User: What surface of the acid stress chaperone HdeB from Hyphomicrobiales does this nanobody cover?

Target: MTRRFTAVTTLLAPTLVAAALGFASPATAEKIDLSTTTCKQFLTSSKDDITITLAWLDAYYKDEDAPPVIDSDKLAANAVKLAEYCAANPTIGLITAADKLFD

Starting nanobody: QLQLVESGGGLVQAGGSMRLSCAASGTIKGYLIGWHRQAPGKQRELVAKIFSSITHYDDSVKGRFTISRDNTKNTVYLQMNSLKVEDTAVYYCAANFFGDLSYDYWGQGTQVTVSS

The predicted pose of the binder on its target:
């Protein structure tokens, strides 16, 4: 019976990297009801919301049998028509403007 | 390809006024044009934007800043009144053709420094 005791206690304190637990606000999923959006609200909305809205309108006013193609030049030309009409008529509904131009 | 050049920045005392200019290399018709600013260590934020006659302002500058445009000079202006130290930033002019998904155009920026 021979017990060997070798105690080498090297206490390396673990460096606590305090992860800054930044409170990130949860992203809120929000409906965009275009039937209540005015032309002014459309023109003053965020670039992301303008982009999403234009893409939706491009699809909404296509013929039922149109191929699933996004034509960026046509989308931009129609977007300018809508934006210019909306700038001249800021208090009307966006869908009213879009119906007039594209329906 | 649209090129944007900002001018009019500099040093101003708090309570003072300054006008920034954004000169475009071509027509600004059909463009959404905005002023953004970036203070040291902060994210770039929208200050004001204009499309045709329709304007929008960040709440922090509403009533003090006015965005305007001159289509004959292809230039957009930011009139800044009642300047505060917190308005100190690099100010950028940015533009995109309305509905164009491919590009934003940015100027090089102009420094605005508000001293107390």
């Amino acid at each position: 019976m021979t017990r060997r005791f070798t105690a080498v206690t090297t206490l390396l304190a673990p460096t606590l990297v305090a992860a800054a637990l930044g409170f990130a606000s949860p992203a809120t999923a929000e409906k965009i009801d275009l039937s209540t959006t005015t032309c002014k609200q459309f023109l003053t909305s965020s670039k992301d919301d303008i982009t999403i809205t234009l893409a939706w309108l491009d699809a909404y006013y296509k013929d039922e049998d149109a191929p699933p193609v996004i034509d960026s030049d046509k989308l931009a030309a129609n977007a300018v028509k809508l934006a210019e009409y909306c700038a001249a008529n800021p208090t009307i509904g966006l869908i009213t403007a879009a119906d007039k131009l594209f329906d | 390809q649209l090129q944007l050049v900002e001018s009019g920045g500099g040093l101003v005392q708090a309570g003072g006024s300054m006008r920034l200019s954004c000169a475009a290399s071509g027509t600004i018709k059909g463009y959404l044009i905005g002023w953004h600013r970036q203070a040291p260590g902060k994210q770039r934020e929208l200050v004001a934007k204009i499309f045709s006659s329709i304007t929008h302002y960040d709440d922090s500058v509403k009533g003090r800043f006015t965005i305007s445009r001159d289509n004959t000079k292809n230039t957009v202006y930011l009139q800044m009144n009642s300047l505060k130290v917190e308005d100190t930033a690099v100010y950028y002019c940015a533009a995109n053709f309305f509905g164009d998904l491919s590009y934003d155009y940015w100027g090089q920026g102009t420094q605005v420094t508000v001293s107390s």

Expert: It covers two mostly helical stretches of the target. One presents L43, T44, K47, I50 and T51, the other A79, V80, A83, E84 and A87, making a largely nonpolar patch with polar and charged neighbors. All structures and binding effects here come from computation rather than measurement.

User: Taking substitution positions as the binder's, numbered sequentially along its chain, what does G to A at position 99 do?

Expert: G99 in CDR3 grazes target L54, L75, A76 and A79. Predicted affinity is far lower, and no reliable pose emerges. There may be little room for a methyl group.

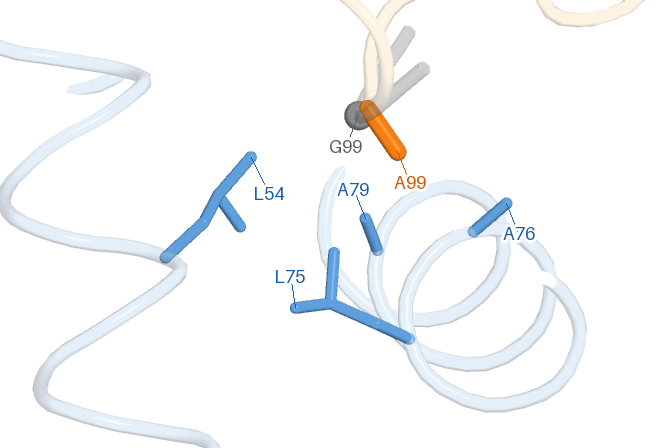
G to A at position 99, with the old residue gray, the new orange, and target L54, L75, A76 and A79 blue. In every panel, a dashed line is a polar contact in that particular model; the discussion ignores those that don't recur across predictions.

User: And F to I at position 98?

Expert: F98 in CDR3 lies against target F42, L43, I50, A79 and A83. Predicted affinity increases, making this variant the incumbent, the design that subsequent variants build on and are compared with. I98 meets target I50, V80 and A83, so a compact, branched side chain may fit better than the ring.

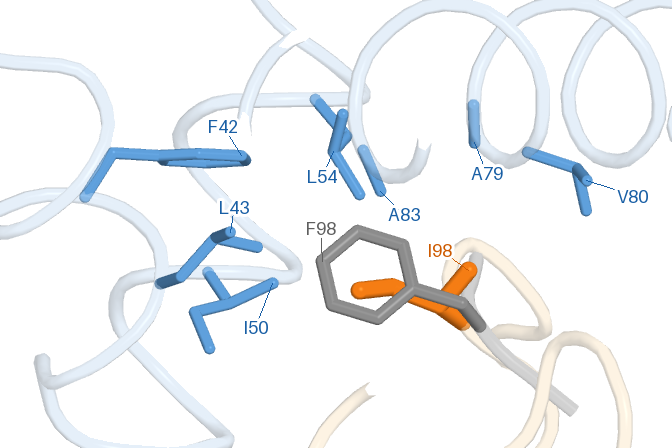
F to I at position 98, with target F42, L43, I50, V80 and A83.

User: What about S to L at position 52 with L to W at position 101?

Expert: S52 in CDR2 brushes target A87, and L101 in CDR3 rests on target T51. Computed binding goes down. L52 reaches target E84 and A87 and W101 keeps T51, but binder F51 and D104 lose packing against E84 and K47, respectively. The added bulk may displace neighbors.

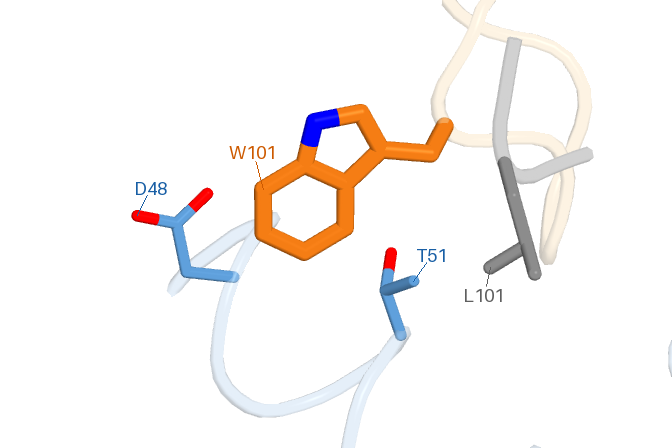
L to W at position 101, with target D48 and T51.

User: H to D at position 56 with N to L at position 96?

Expert: H56 in CDR2 touches target T44, and N96 in CDR3 touches target K47. The pair is predicted to be beneficial and joins the incumbent. Both keep their partners, while target I50 passes from binder I98 to L101. Leucine may suit lysine's hydrocarbon stem, though neither substitution can be credited alone.

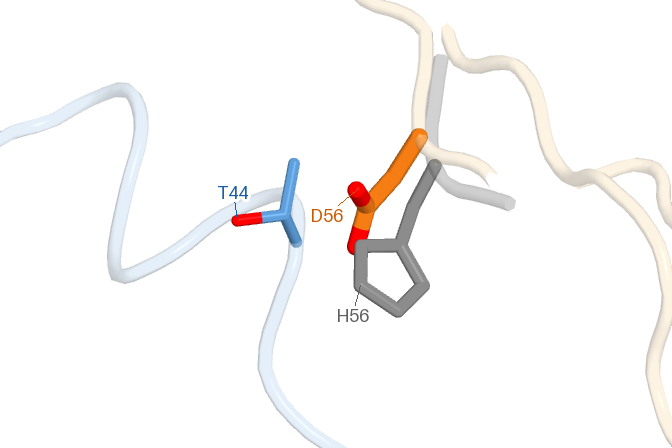
H to D at position 56, with target T44.

User: D to S at position 104?

Expert: D104 in CDR3 has no stable target contact in this incumbent. Predicted affinity decreases. Serine has none either, but the pose shifts, suggesting an indirect or electrostatic role for aspartate.

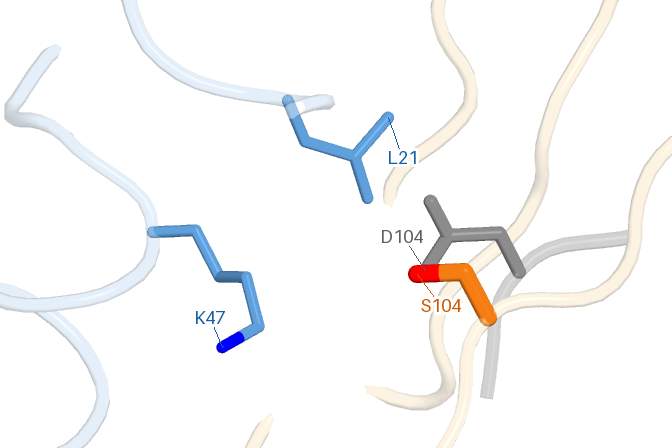
D to S at position 104, with target L21 and K47.

User: How does L to E at position 96 fare?

Expert: L96 leans on target K47. The substitution is predicted to diminish binding, although E96 adds a salt bridge to K47. Binder F51 loses target A87, and the ion pair may not repay the cost of stripping water from a carboxylate.

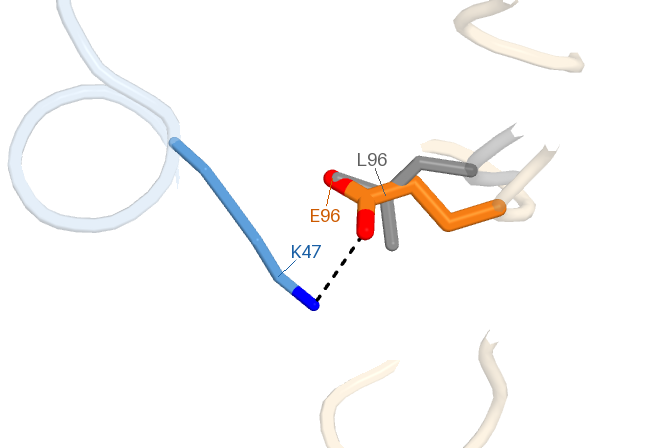
L to E at position 96, with target K47.

User: G to N at position 30 with L to T at position 101?

Expert: G30 in CDR1 skims target E84. L101 contacts target I50 and T51 and has a backbone hydrogen bond to K47. Computed binding goes up, and this variant becomes the incumbent. N30 touches target V80 and hydrogen-bonds to E84, T101 hydrogen-bonds to T51, and binder L32 now meets I50. Well-placed polar groups plausibly explain the joint gain.

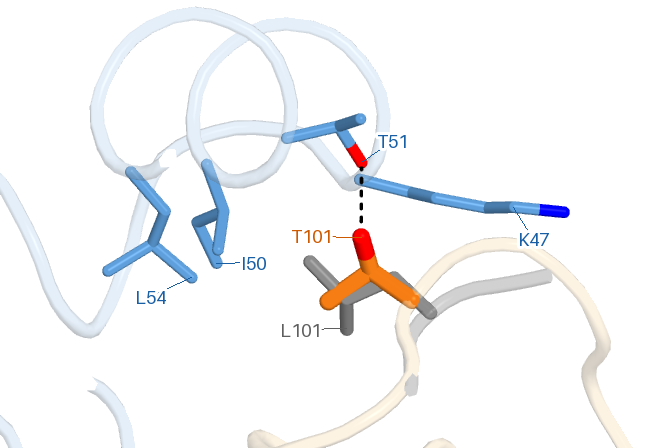
L to T at position 101, with target K47, I50, T51 and L54.

User: S to T at position 53?

Expert: S53 in CDR2 scarcely reaches target A87. The change is predicted to be neutral and is not kept. Threonine stays just as peripheral, though binder L32 loses target I50.

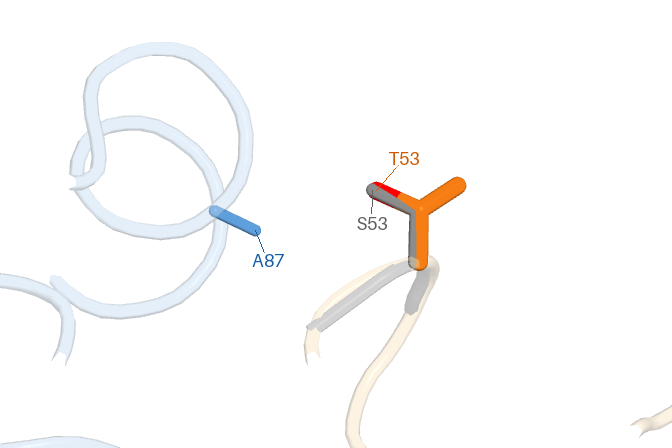
S to T at position 53, with target A87.

User: S to I at position 52 with T to D at position 55?

Expert: In CDR2, S52 lightly touches target A87, and T55 target K40 and T44. Predicted affinity is much lower. No dependable pose results, and such faint original contacts leave the loss unexplained.

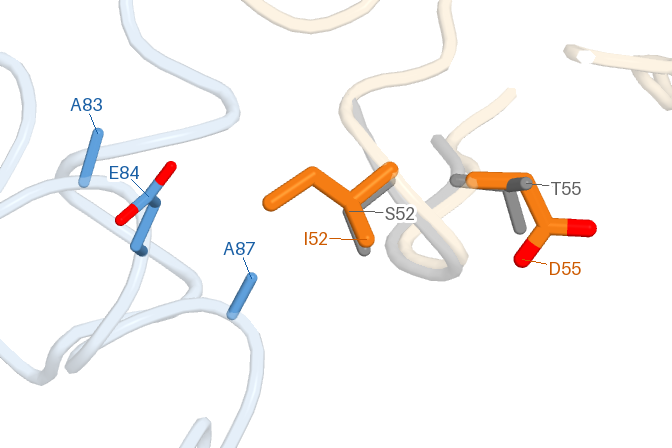
S to I at position 52 and T to D at position 55, overlaid on the incumbent's pose with target A83, E84 and A87.

User: What if S to T at position 53 accompanies F to H at position 97?

Expert: S53 borders target A87, while F97 in CDR3 presses on target V80. This is predicted to be strongly deleterious, with no trustworthy pose. Since T53 alone is neutral, the likely cause is the more polar histidine facing valine.

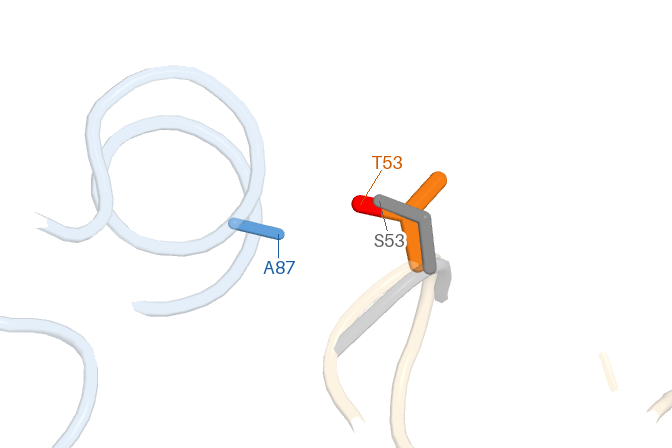
S to T at position 53, overlaid on the incumbent's pose with target A87.

User: N to S at position 30 with T to S at position 101?

Expert: N30 and T101 hydrogen-bond to target E84 and T51, respectively. Computed binding goes down sharply. The serines touch target V80 and T51, but both bonds vanish. A hydroxyl alone seems insufficient without the reach or shape to position it.

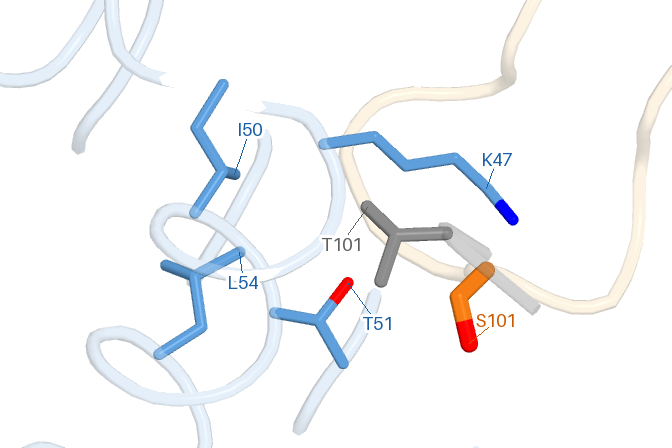
T to S at position 101, with target K47, I50, T51 and L54.

User: L to G at position 32 with S to E at position 102?

Expert: L32 in CDR1 covers target I50, and S102 in CDR3 grazes target K47. Predicted affinity decreases greatly, and the pose is uncertain. Lost nonpolar contact, the added charge or both could be responsible.

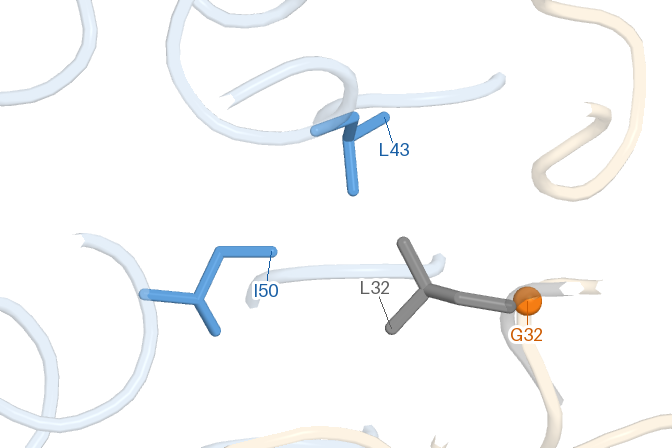
L to G at position 32, overlaid on the incumbent's pose with target L43 and I50.

User: L to V at position 32 with L to D at position 96?

Expert: These leucines contact target I50 and K47, respectively. Predicted affinity is lower. The shorter V32 loses I50, and although D96 forms a salt bridge with K47, the hydrogen bonds to target E84 and T51 disappear. The ion pair apparently cannot compensate.

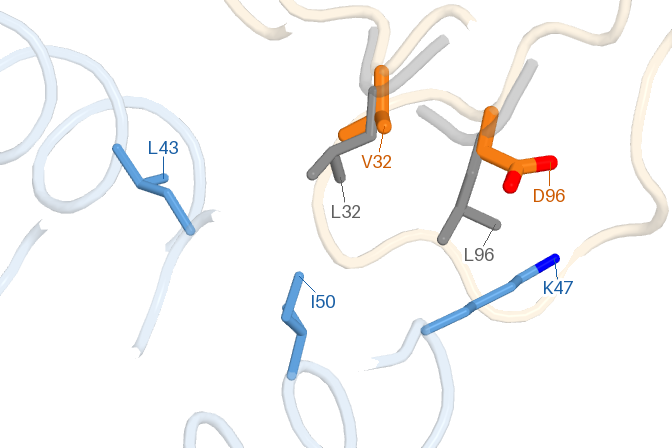
L to D at position 96 and L to V at position 32, with target L43, K47 and I50.

User: What does G to A at position 99 do in this incumbent?

Expert: G99 now skims target A76 and A79. Alanine is predicted to be deleterious. It settles against A76, but binder N30 and F97 both lose target V80, as though the methyl props the loops away.

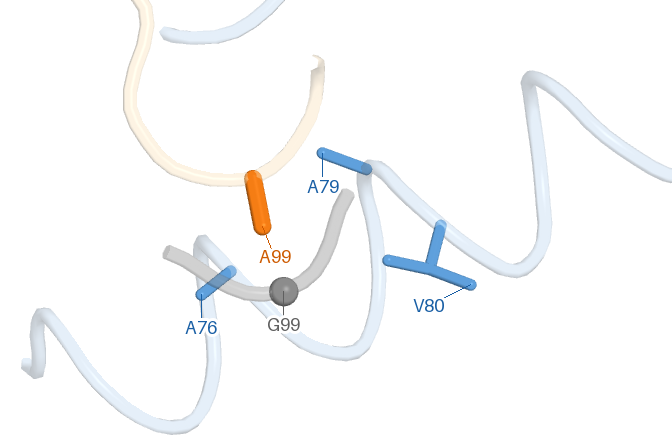
G to A at position 99, with target A76, A79 and V80.

User: L to I at position 32 with F to D at position 51?

Expert: L32 meets target I50, and F51 in CDR2 spans target L43, A83 and A87. The pair is predicted to diminish binding severely, leaving no credible pose. A carboxylate probably suits that nonpolar patch poorly, but I32 may contribute.

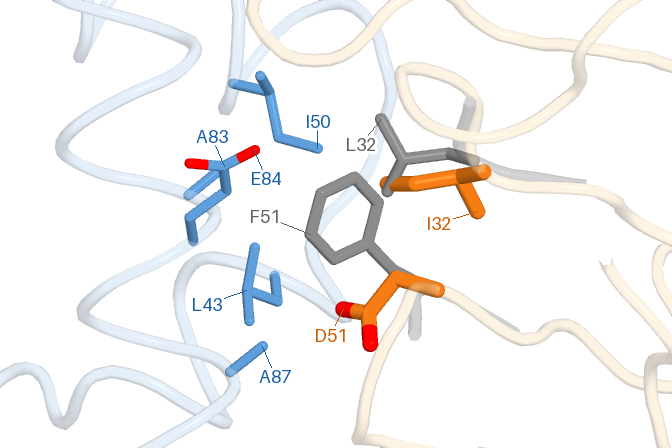
F to D at position 51 and L to I at position 32, overlaid on the incumbent's pose with target L43, I50, A83 and A87.

User: N to D at position 30 with I to P at position 54?

Expert: N30 bonds to target E84, and I54 in CDR2 nestles against target K40, A87 and P90. Computed binding goes far down, with the pose unresolved. Aspartate could repel E84, and proline could distort CDR2.

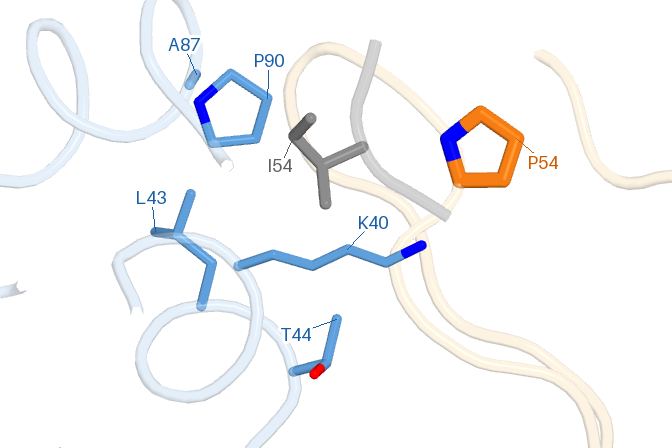
I to P at position 54, overlaid on the incumbent's pose with target K40, A87 and P90.

User: K to Q at position 49 with S to Y at position 53?

Expert: K49 in CDR2 hydrogen-bonds to the backbone of target T44 and S45, while S53 brushes target A87. Predicted affinity is essentially unchanged, so the incumbent stays. Q49 touches T44 without those bonds and Y53 has no lasting contact, suggesting the bonds are dispensable.

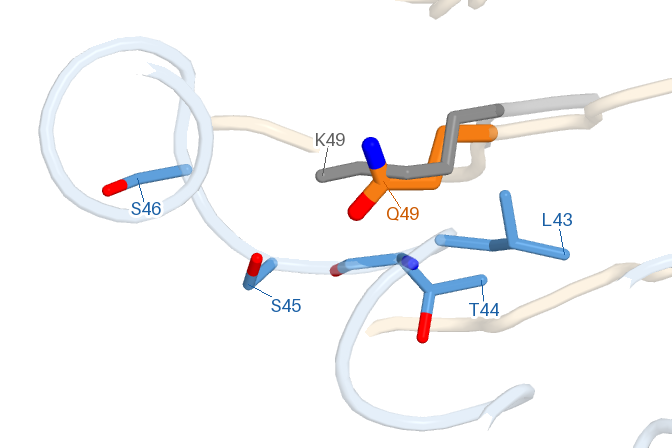
K to Q at position 49, with target L43, T44, S45 and S46.

User: N to D at position 30 with G to L at position 99?

Expert: N30 engages target V80 and E84, and G99 lies just beside target A76 and A79. Predicted affinity is far lower, without a reliable pose. Repulsion from E84 and crowding by leucine are both plausible.

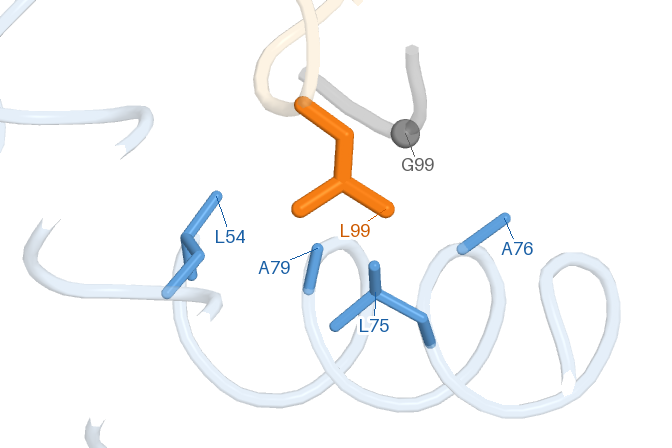
G to L at position 99, overlaid on the incumbent's pose with target L54, L75, A76 and A79.

User: L to Q at position 96 with D to Y at position 104?

Expert: L96 rests on target K47, with which D104 forms a salt bridge in this incumbent. The variant is predicted to be highly deleterious. Both replacements touch K47, but the bridge is gone, as is binder N30's bond to target E84. K47 may prefer a nonpolar partner alongside an acidic one.

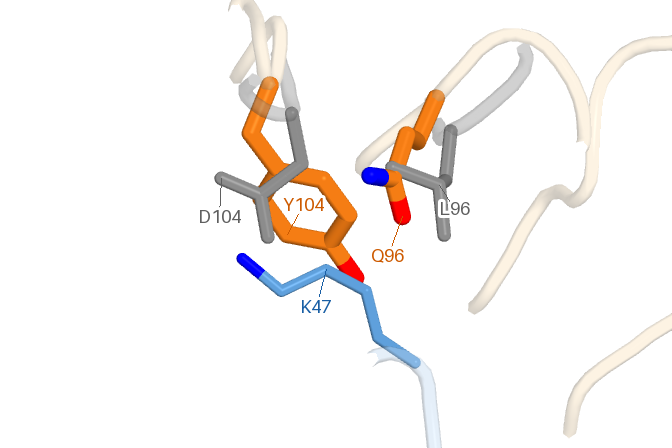
L to Q at position 96 and D to Y at position 104, with target K47.

User: Which design is best overall?

Expert: The incumbent, whose predicted affinity is far higher than the starting nanobody's and whose interface is confidently modelled. It carries G to N at position 30, H to D at position 56, N to L at position 96, F to I at position 98 and L to T at position 101.

Final nanobody: QLQLVESGGGLVQAGGSMRLSCAASGTIKNYLIGWHRQAPGKQRELVAKIFSSITDYDDSVKGRFTISRDNTKNTVYLQMNSLKVEDTAVYYCAALFIGDTSYDYWGQGTQVTVSS

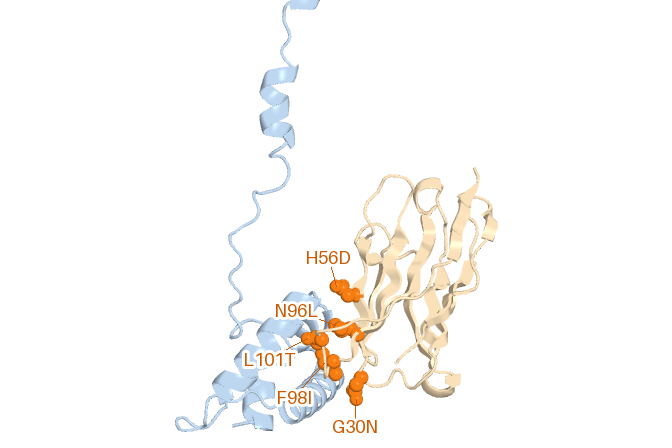
The final complex, with the target pale blue, the binder pale orange and the substituted side chains as orange spheres.

User: So what does this target want from a binder?

Expert: The predictions favor a nonpolar center: binder F51 on target L43, A83 and A87, I54 on A87 and P90, F97 and I98 on V80, and L32 on I50. Around it, they favor neutral hydrogen-bonding side chains, binder N30 for target E84 and T101 for T51. Target K47 appears best served by leucine at binder position 96 and aspartate at 104, while binder positions 49 and 53 look tolerant. Many of these preferences rest on paired substitutions, so they are tentative individually.

The predictions argue against enlarging binder G99, placing an acid at 96 or probably at 30, shortening the hydrogen-bonding side chains, and putting polar groups into the nonpolar center.